The binder covered a surface of helix, strand and loop on a gelsolin-like domain-containing protein from Schistosoma curassoni, where aromatic and aliphatic side chains lay among charged ones. It was an antibody Fv, numbered here sequentially along each chain rather than by an antibody scheme. All structures were computed, and every verdict on binding came from a prediction about the interface, not a measurement.

Target sequence: MFHLSVEESGLQEEAWCSVLNTHCPRLFVWRVEKFKIRPVNENDYGHFFNGDSYIVLNIYSKGRGLGYDVHSWVGSKSTPEEYTTAVYKTVELDAVLDNQAVQHREVEQYESCLFKSYFSCFR

Starting binder: VH: QVQLQQSGSEMARPGASVKLPCKASGDSDDSYFLHWVKQRHGHGPEWIGNIITSDGLINYAEKFKNKVTLTVDRSSRTVYMHLSRLTSEDSAVYYCTRDHGETGMEYWGQGTSLTVSS VL: DILMTQTPLSLPVSLGDQASISCRSSQNLENFFGYTDLEWYLQRPGQSPKLLIYKVSDRASGVPDRFSGSGSGTDFTLKISRVEAEDLGIYYCFQDNLFTYTFGGGTKLEIK

Folding the sequences together gives this model.
């Protein structure tokens, strides 16, 4: 049982502005750095380092609107800072998306088929 | 060397509110978990909650969610714990402790002794 | 609500003895990602707690190698190979389950 307070932090997170301005299918990848998140260059999509944790958002067409799949990905050499931030930020993003997202947790070498399907070259 | 400065003692009447500061000094890092821990005399510690100081993301223990509010002032590098509707059960030592997310709670304040009495 | 139960509540020793302290959790502490964040703290009289062990078995900076932690799942142990006077006080285990954090009830290490 937990009481994560994400409303104020979600309003202040600049990464979510790009998400809210997206009105079509799109893939986002962020890497956790010292309790903060940074965008990953599209050239590096599918390349995940084992010492890191990541947030991946897939926006897809769903009827007349959009659907959201939000994933936390945790490397085999991650730290409490890394994986806690990743999970907390997926909760925050879902709240920003008016709780419309499906949240997923991914572990290095045990990723879901859905997660792997986003990337043509997965590492 | 990282230091966490807390007030030494605080007094309050039942029903009042109090605001306990925890000021960080000794380094330039402004991103970490800042935890609060309650310890009544003769008892073990209880975790109250934490805040990620860089973005204000907060996690409360169920027992304290309606008693405590955590805030951070990044410019003064101070985290505040607000305690409301005080009772004698709130009389305790309150520690702040800093956790960089690599190990555990490595840096501890000296504690604030709160006494709630009429 | 993860409960942490320590035994014994009090452990009388002579200096130089080996000491062993048990901590049991009400649930498996391995999180979804395969990590176990179980920690041990020492609180000497009149002092703040001090981190000794994190991730079950890793010693914090400056902690002597006479301290060792072990265990998995729900059952964890802190051992002190040769107790010194500075080791006396109350030992607490502590769990971090991403969203919930719990101290054990404590084990007092004291002179016979």
């Amino acid at each position: 049982m937990f009481h994560l307070s994400v409303e104020e932090s979600g309003l202040q997170e600049e990464a979510w502005c790009s998400v809210l301005n997206t009105h079509c299918p799109r893939l986002f990848v962020w890497r956790v750095e010292k309790f903060k998140i940074r965008p990953v260059n599209e050239n590096d999509y599918g390349h995940f380092f084992n010492g890191d944790s990541y947030i991946v958002l897939n926006i897809y067409s769903k009827g007349r609107g959009l659907g959201y799949d939000v994933h936390s990905w945790v490397g085999s050499k991650s730290t409490p800072e890394e994986y806690t931030t990743a999970v907390y930020k997926t909760v925050e993003l879902d709240a920003v998306l008016d709780n419309q997202a499906v949240q997923h947790r991914e572990v290095e070498q045990y990723e879901s088929c859905l997660f792997k399907s986003y990337f043509s070259c997965f590492r | 060397q990282v230091q966490l400065q807390q007030s030494g003692s605080e007094m309050a009447r039942p029903g009042a509110s109090v605001k306990l500061p925890c000021k960080a000094s000794g380094d330039s890092d402004d991103s970490y978990f800042l935890h609060w821990v309650k310890q009544r005399h003769g008892h073990g510690p209880e975790w109250i909650g934490n805040i990620i100081t860089s973005d204000g993301l907060i996690n409360y223990a169920e027992k304290f969610k309606n008693k405590v509010t955590l805030t951070v002032d990044r410019s003064s590098r101070t985290v505040y714990m607000h305690l409301s509707r005080l009772t004698s059960e709130d009389s305790a030592v309150y520690y702040c402790t800093r956790d960089h997310g690599e190990t555990g709670m490595e840096y501890w304040g000296q504690g604030t002794s709160l006494t709630v009495s009429s | 609500d993860i409960l942490m139960t320590q035994t014994p509540l009090s452990l009388p020793v002579s200096l130089g003895d080996q000491a062993s302290i048990s901590c049991r959790s009400s649930q498996n502490l391995e999180n979804f990602f395969g990590y176990t964040d179980l920690e041990w703290y020492l609180q000497r009289p009149g002092q703040s707690p001090k981190l000794l062990i994190y991730k079950v078995s890793d010693r914090a900076s400056g902690v002597p190698d006479r301290f060792s932690g072990s265990g998995s799942g729900t059952d964890f142990t802190l051992k002190i190979s040769r107790v010194e006077a500075e080791d006396l006080g109350i030992y607490y285990c502590f769990q971090d389950n991403l969203f919930t954090y719990t101290f054990g009830g404590g084990t007092k290490l004291e002179i016979k």

At the start, the heavy chain gathered around target F35 and formed backbone hydrogen bonds with the strand carrying target H3 and S5. The light chain laid hydrophobic side chains against target Y83, V87 and Y88 on a helix. This Fv was the first working design.

The first mutant combined heavy F33Y, heavy G56P and light F99Y. Heavy F33 had rested against target F35 and T84, heavy G56 had grazed target S9, and light F99 had met target F2, V87 and Y88. The variant looked like a far worse binder than the working design in the prediction. It could not be placed reliably, so its contacts were unknown. Buried hydroxyls or a proline-strained loop might have been responsible.

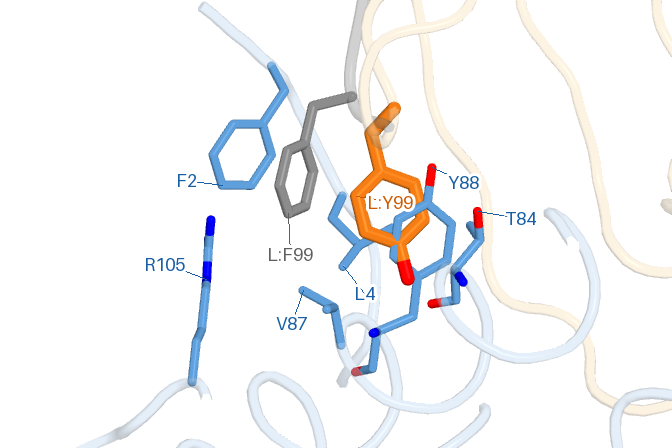
Light F99Y, overlaid on the earlier pose near target F2, V87 and Y88, with the old side chain gray, the new one orange and target residues blue. Throughout, dashed lines are the polar contacts of just the one model drawn; the text follows the consensus of the predictions, so the two can differ.

Heavy G56A was tried alone, again replacing the glycine that grazed target S9. It was a predicted gain for binding and entered the working design. The alanine only brushed target S5 and S9, so contacts explained little. It may have steadied the loop, since alanine allows fewer backbone conformations than glycine.

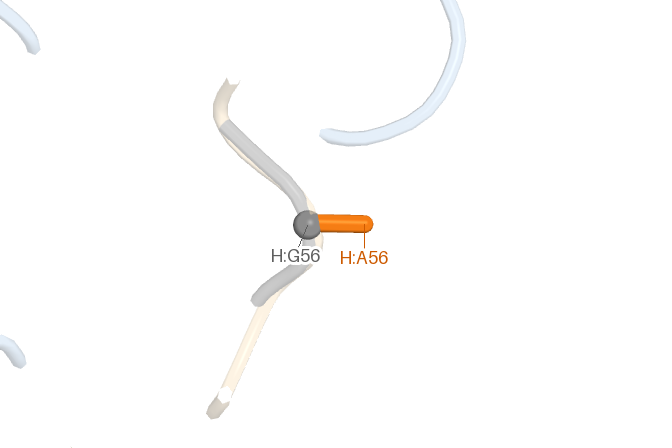
Heavy G56A, with no target residue near enough to be drawn.

Heavy Y32F removed the hydroxyl from a tyrosine at the fringe of target F35. Against the working design, the predicted advantage went to the tyrosine. The new ring remained peripheral, but heavy S31 and I52 lost hold of target F35. Despite new contacts, including a salt bridge from heavy D30 to target K36, that loosening probably cost more.

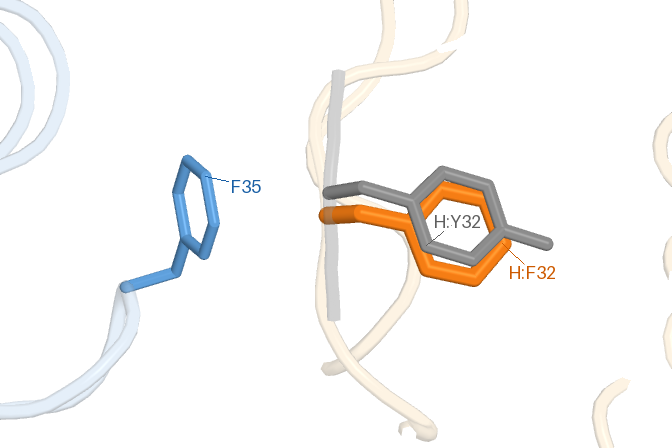
Heavy Y32F beside target F35.

Next came light Y35F, D37L and Y101H together. Light Y35 had hydrogen-bonded to the target backbone from G75 to S78 and leaned on target S78 and Y83, while light D37 and Y101 had hydrogen-bonded to target Y83 and Y88, respectively. This mutant was predicted to stick better than the working design, and all three mutations were kept. Light F35 stayed against target Y83, light L37 met target P80, and light H101 had no stable partner. Nonpolar contact may have suited this patch, since burying polar groups means stripping away their water, but no single mutation could be credited.

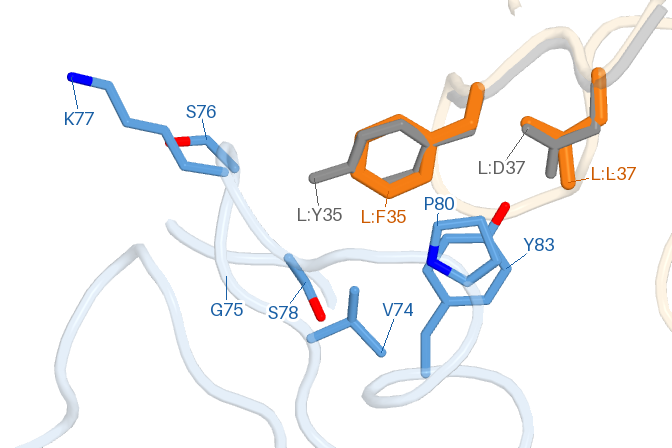
Light Y35F and D37L near target G75 to S78, P80 and Y83.

Heavy F33V and light F99N replaced two rings, the first touching target F35 and T84, the second target F2, L4, V87 and Y88. The modelled variant looked like a much poorer binder than the working design. No dependable binding arrangement emerged. Smaller side chains plausibly left these hydrophobic patches unfilled, though either mutation might have done most of the damage.

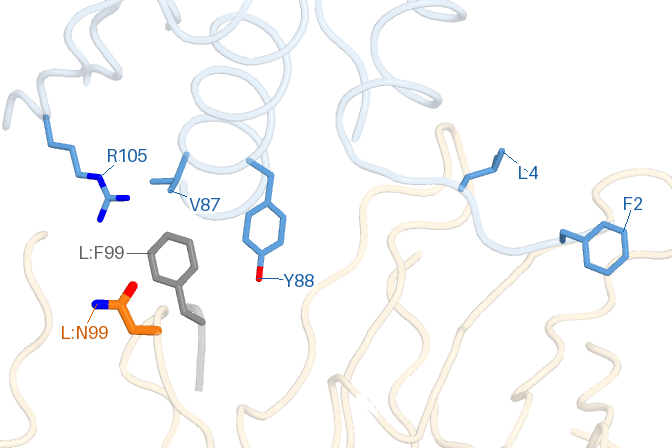
Light F99N with target F2, L4, V87 and Y88.

Heavy I52L and G101N changed an isoleucine lying against target F35 and a glycine whose backbone hydrogen-bonded to that of target E81. The pair was a large predicted loss for binding. Its position on the target was uncertain. Leucine's different branching could have fitted poorly, or asparagine could have crowded the close backbone approach.

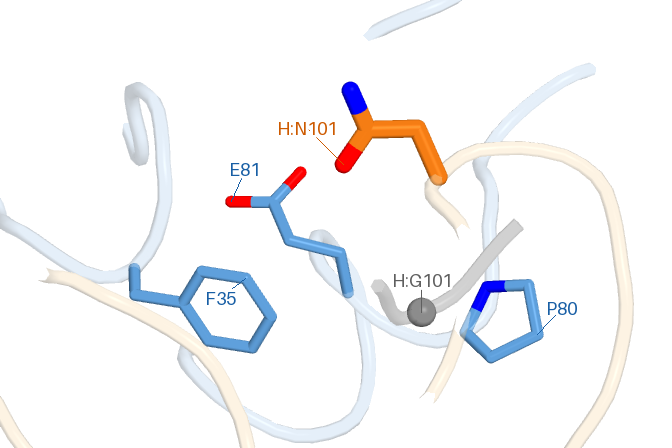
Heavy G101N, overlaid on the earlier pose near target F35, P80 and E81.

Heavy I52V was paired with heavy N59V. The isoleucine had contacted target F35, and the asparagine had touched target L4 and hydrogen-bonded to target Y88. In computed binding, the working design had the advantage. Heavy V52 still reached target F35 and heavy V59 met target F2 and Y88, but the hydrogen bond was gone, as was light F99's contact with target L4. That polar link may have been worth keeping, although its effect was not isolated.

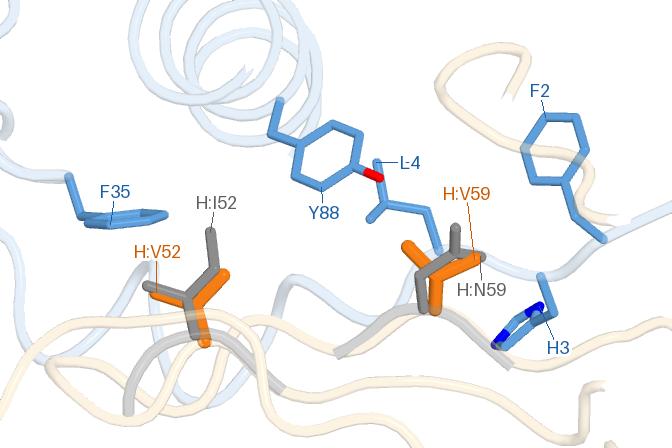
Heavy N59V and I52V among target F2, L4, F35 and Y88.

Heavy H100D and G101E put acids in place of a histidine that skimmed target F35 and E81 and the glycine bonded to target E81. This mutant was expected to stick less well than the working design. Heavy D100 hardly reached target E81, while heavy E101 lost the backbone bond and sat near target E82. Repulsion from this acidic stretch was a likely cause, and heavy S31 and I52 also slipped off target F35.

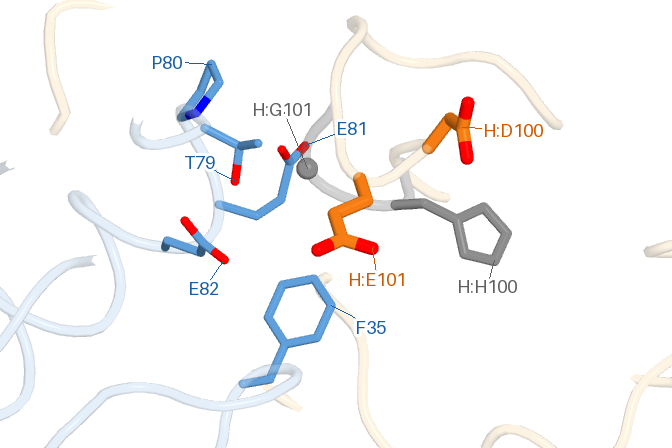
Heavy G101E and H100D near target F35, E81 and E82.

Heavy D55L replaced an aspartate that formed a salt bridge with target K89 but also lay near the like-charged target E92. The variant looked like a far weaker binder than the working design in the model. Leucine merely brushed target F35, and the backbone bonds from heavy Y60 and E62 to target H3 and M1 disappeared. The salt bridge had apparently helped position this whole edge, outweighing any repulsion.

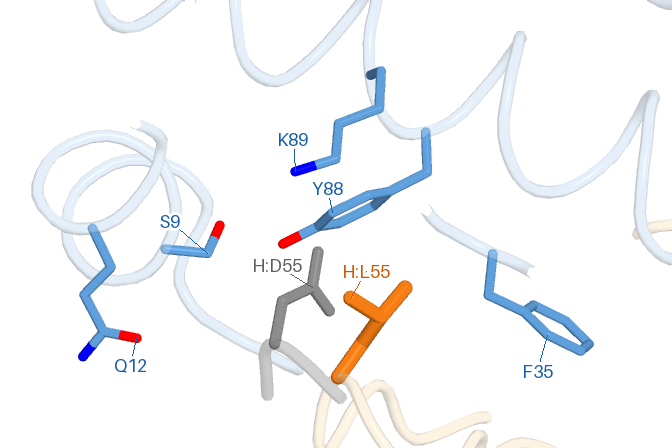
Heavy D55L near target F35, Y88 and K89.

Heavy I58F enlarged a residue that had engaged target S5 through a backbone hydrogen bond. It was a predicted loss for binding. The bond survived and the ring added contact with target S5, but heavy D55 lost its salt bridge to target K89, and heavy E62 its backbone bond to target M1. The added bulk probably shifted the loop.

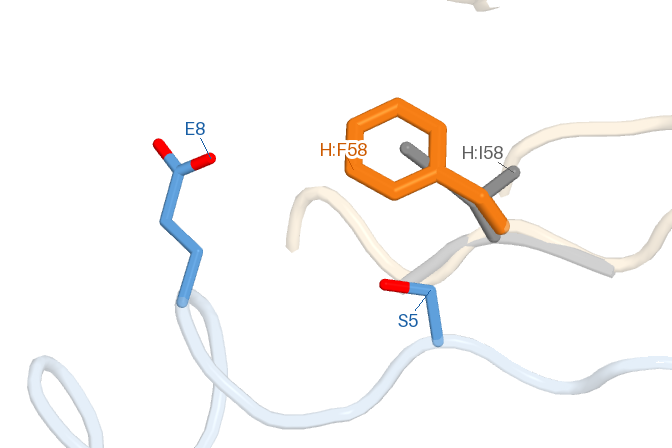
Heavy I58F beside target S5 and E8.

Heavy L57V and I58V shortened neighboring side chains. The leucine had touched target V6, S9 and Y88, and the isoleucine had supplied the backbone bond to target S5. The predicted comparison favored the working design by a wide margin. Heavy V57 retained only target Y88, heavy V58 made no lasting contact, and the salt bridge to target K89 again vanished. The loop seemed to depend on a precise fit along the strand.

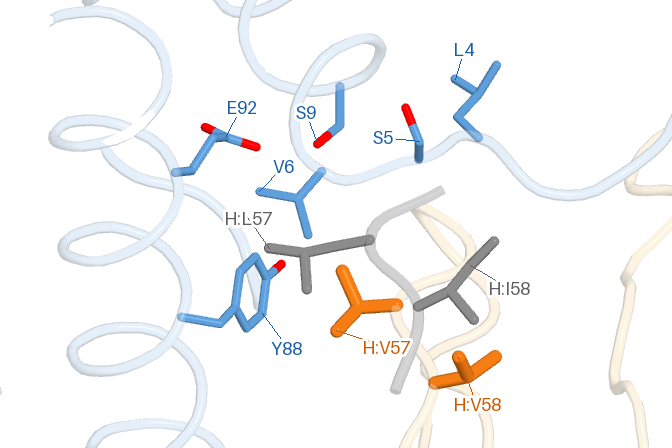
Heavy L57V and I58V near target S5, V6, S9 and Y88.

Heavy S54V came with light L37V. The serine had only skirted target F35 and K36, while the leucine had rested on target P80. The binder bearing both was predicted to stick better than the working design and replaced it. Heavy V54 settled against target K36, whereas light V37 just grazed target P80 and Y83. Valine may have benefited from lysine's hydrocarbon stem, though the two mutations were not separated.

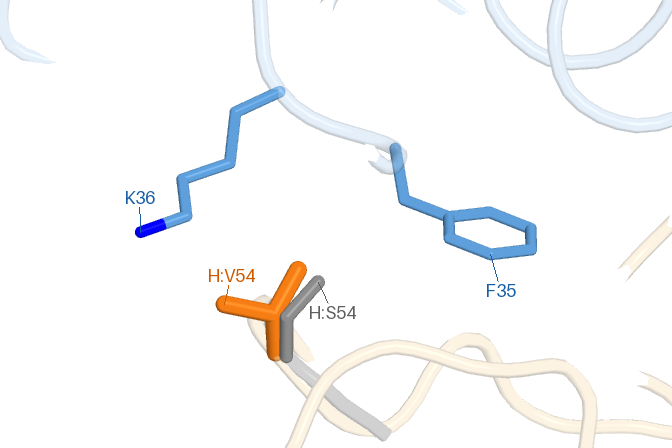
Heavy S54V beside target F35 and K36.

Heavy G101P and light F32G altered the glycine bonded to target E81 and a ring lying on target R105 and V107. The variant looked like a far worse binder than the working design, as computed. Proline kept the backbone bond and added contact with target E81, but light G32 scarcely reached its former partners, and light F35 lost target S76 and S78. Removing the ring may have loosened the light chain's hold, and proline's rigidity could also have contributed.

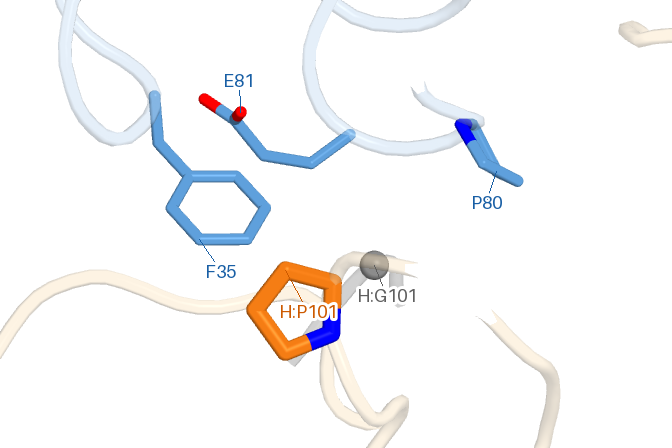
Heavy G101P near target F35, P80 and E81.

Light F35V shrank a ring that by then spanned target V74, S76, S78 and Y83. This was a predicted loss for binding. Valine reached only target Y83, and a new hydrogen bond from light N31 to that tyrosine evidently did not compensate. The position seemed to need a ring's breadth, even though the original hydroxyl had been dispensable.

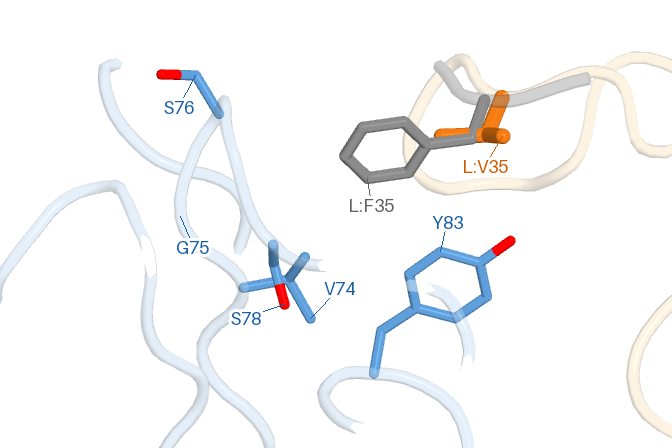
Light F35V with target V74, S76, S78 and Y83.

The best design overall carried heavy S54V and G56A with light Y35F, D37V and Y101H. It was predicted to bind far better than the start, with a confidently modelled interface.

Final binder: VH: QVQLQQSGSEMARPGASVKLPCKASGDSDDSYFLHWVKQRHGHGPEWIGNIITVDALINYAEKFKNKVTLTVDRSSRTVYMHLSRLTSEDSAVYYCTRDHGETGMEYWGQGTSLTVSS VL: DILMTQTPLSLPVSLGDQASISCRSSQNLENFFGFTVLEWYLQRPGQSPKLLIYKVSDRASGVPDRFSGSGSGTDFTLKISRVEAEDLGIYYCFQDNLFTHTFGGGTKLEIK

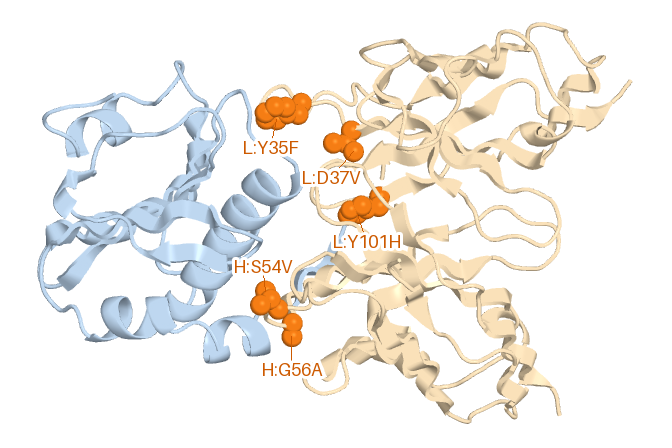
The whole final complex, with the target pale blue, the binder pale orange and side chains differing from the start shown as orange spheres.

For this target, the predictions favored broad hydrophobic coverage: phenylalanines at light 32, 33, 35 and 99, plus light L98, over target F2, V74, Y83, V87, Y88 and V107, with heavy F33 and I52 against target F35. They also favored keeping heavy D55 opposite target K89, heavy L57 and N59 at target Y88, and the backbone bonds from heavy I58 and Y60 to the target strand. Small nonpolar residues suited heavy 54 and 56 and light 37, while every mutant replacing heavy G101 fared worse. Several of these preferences rested on combined mutations, and light F33, light L98 and heavy Y60 were never varied. The changes to avoid were shrinking the interface rings, removing the hydroxyl of heavy Y32, adding acids near target E81 and E82, and disturbing the loop that held the salt bridge to target K89.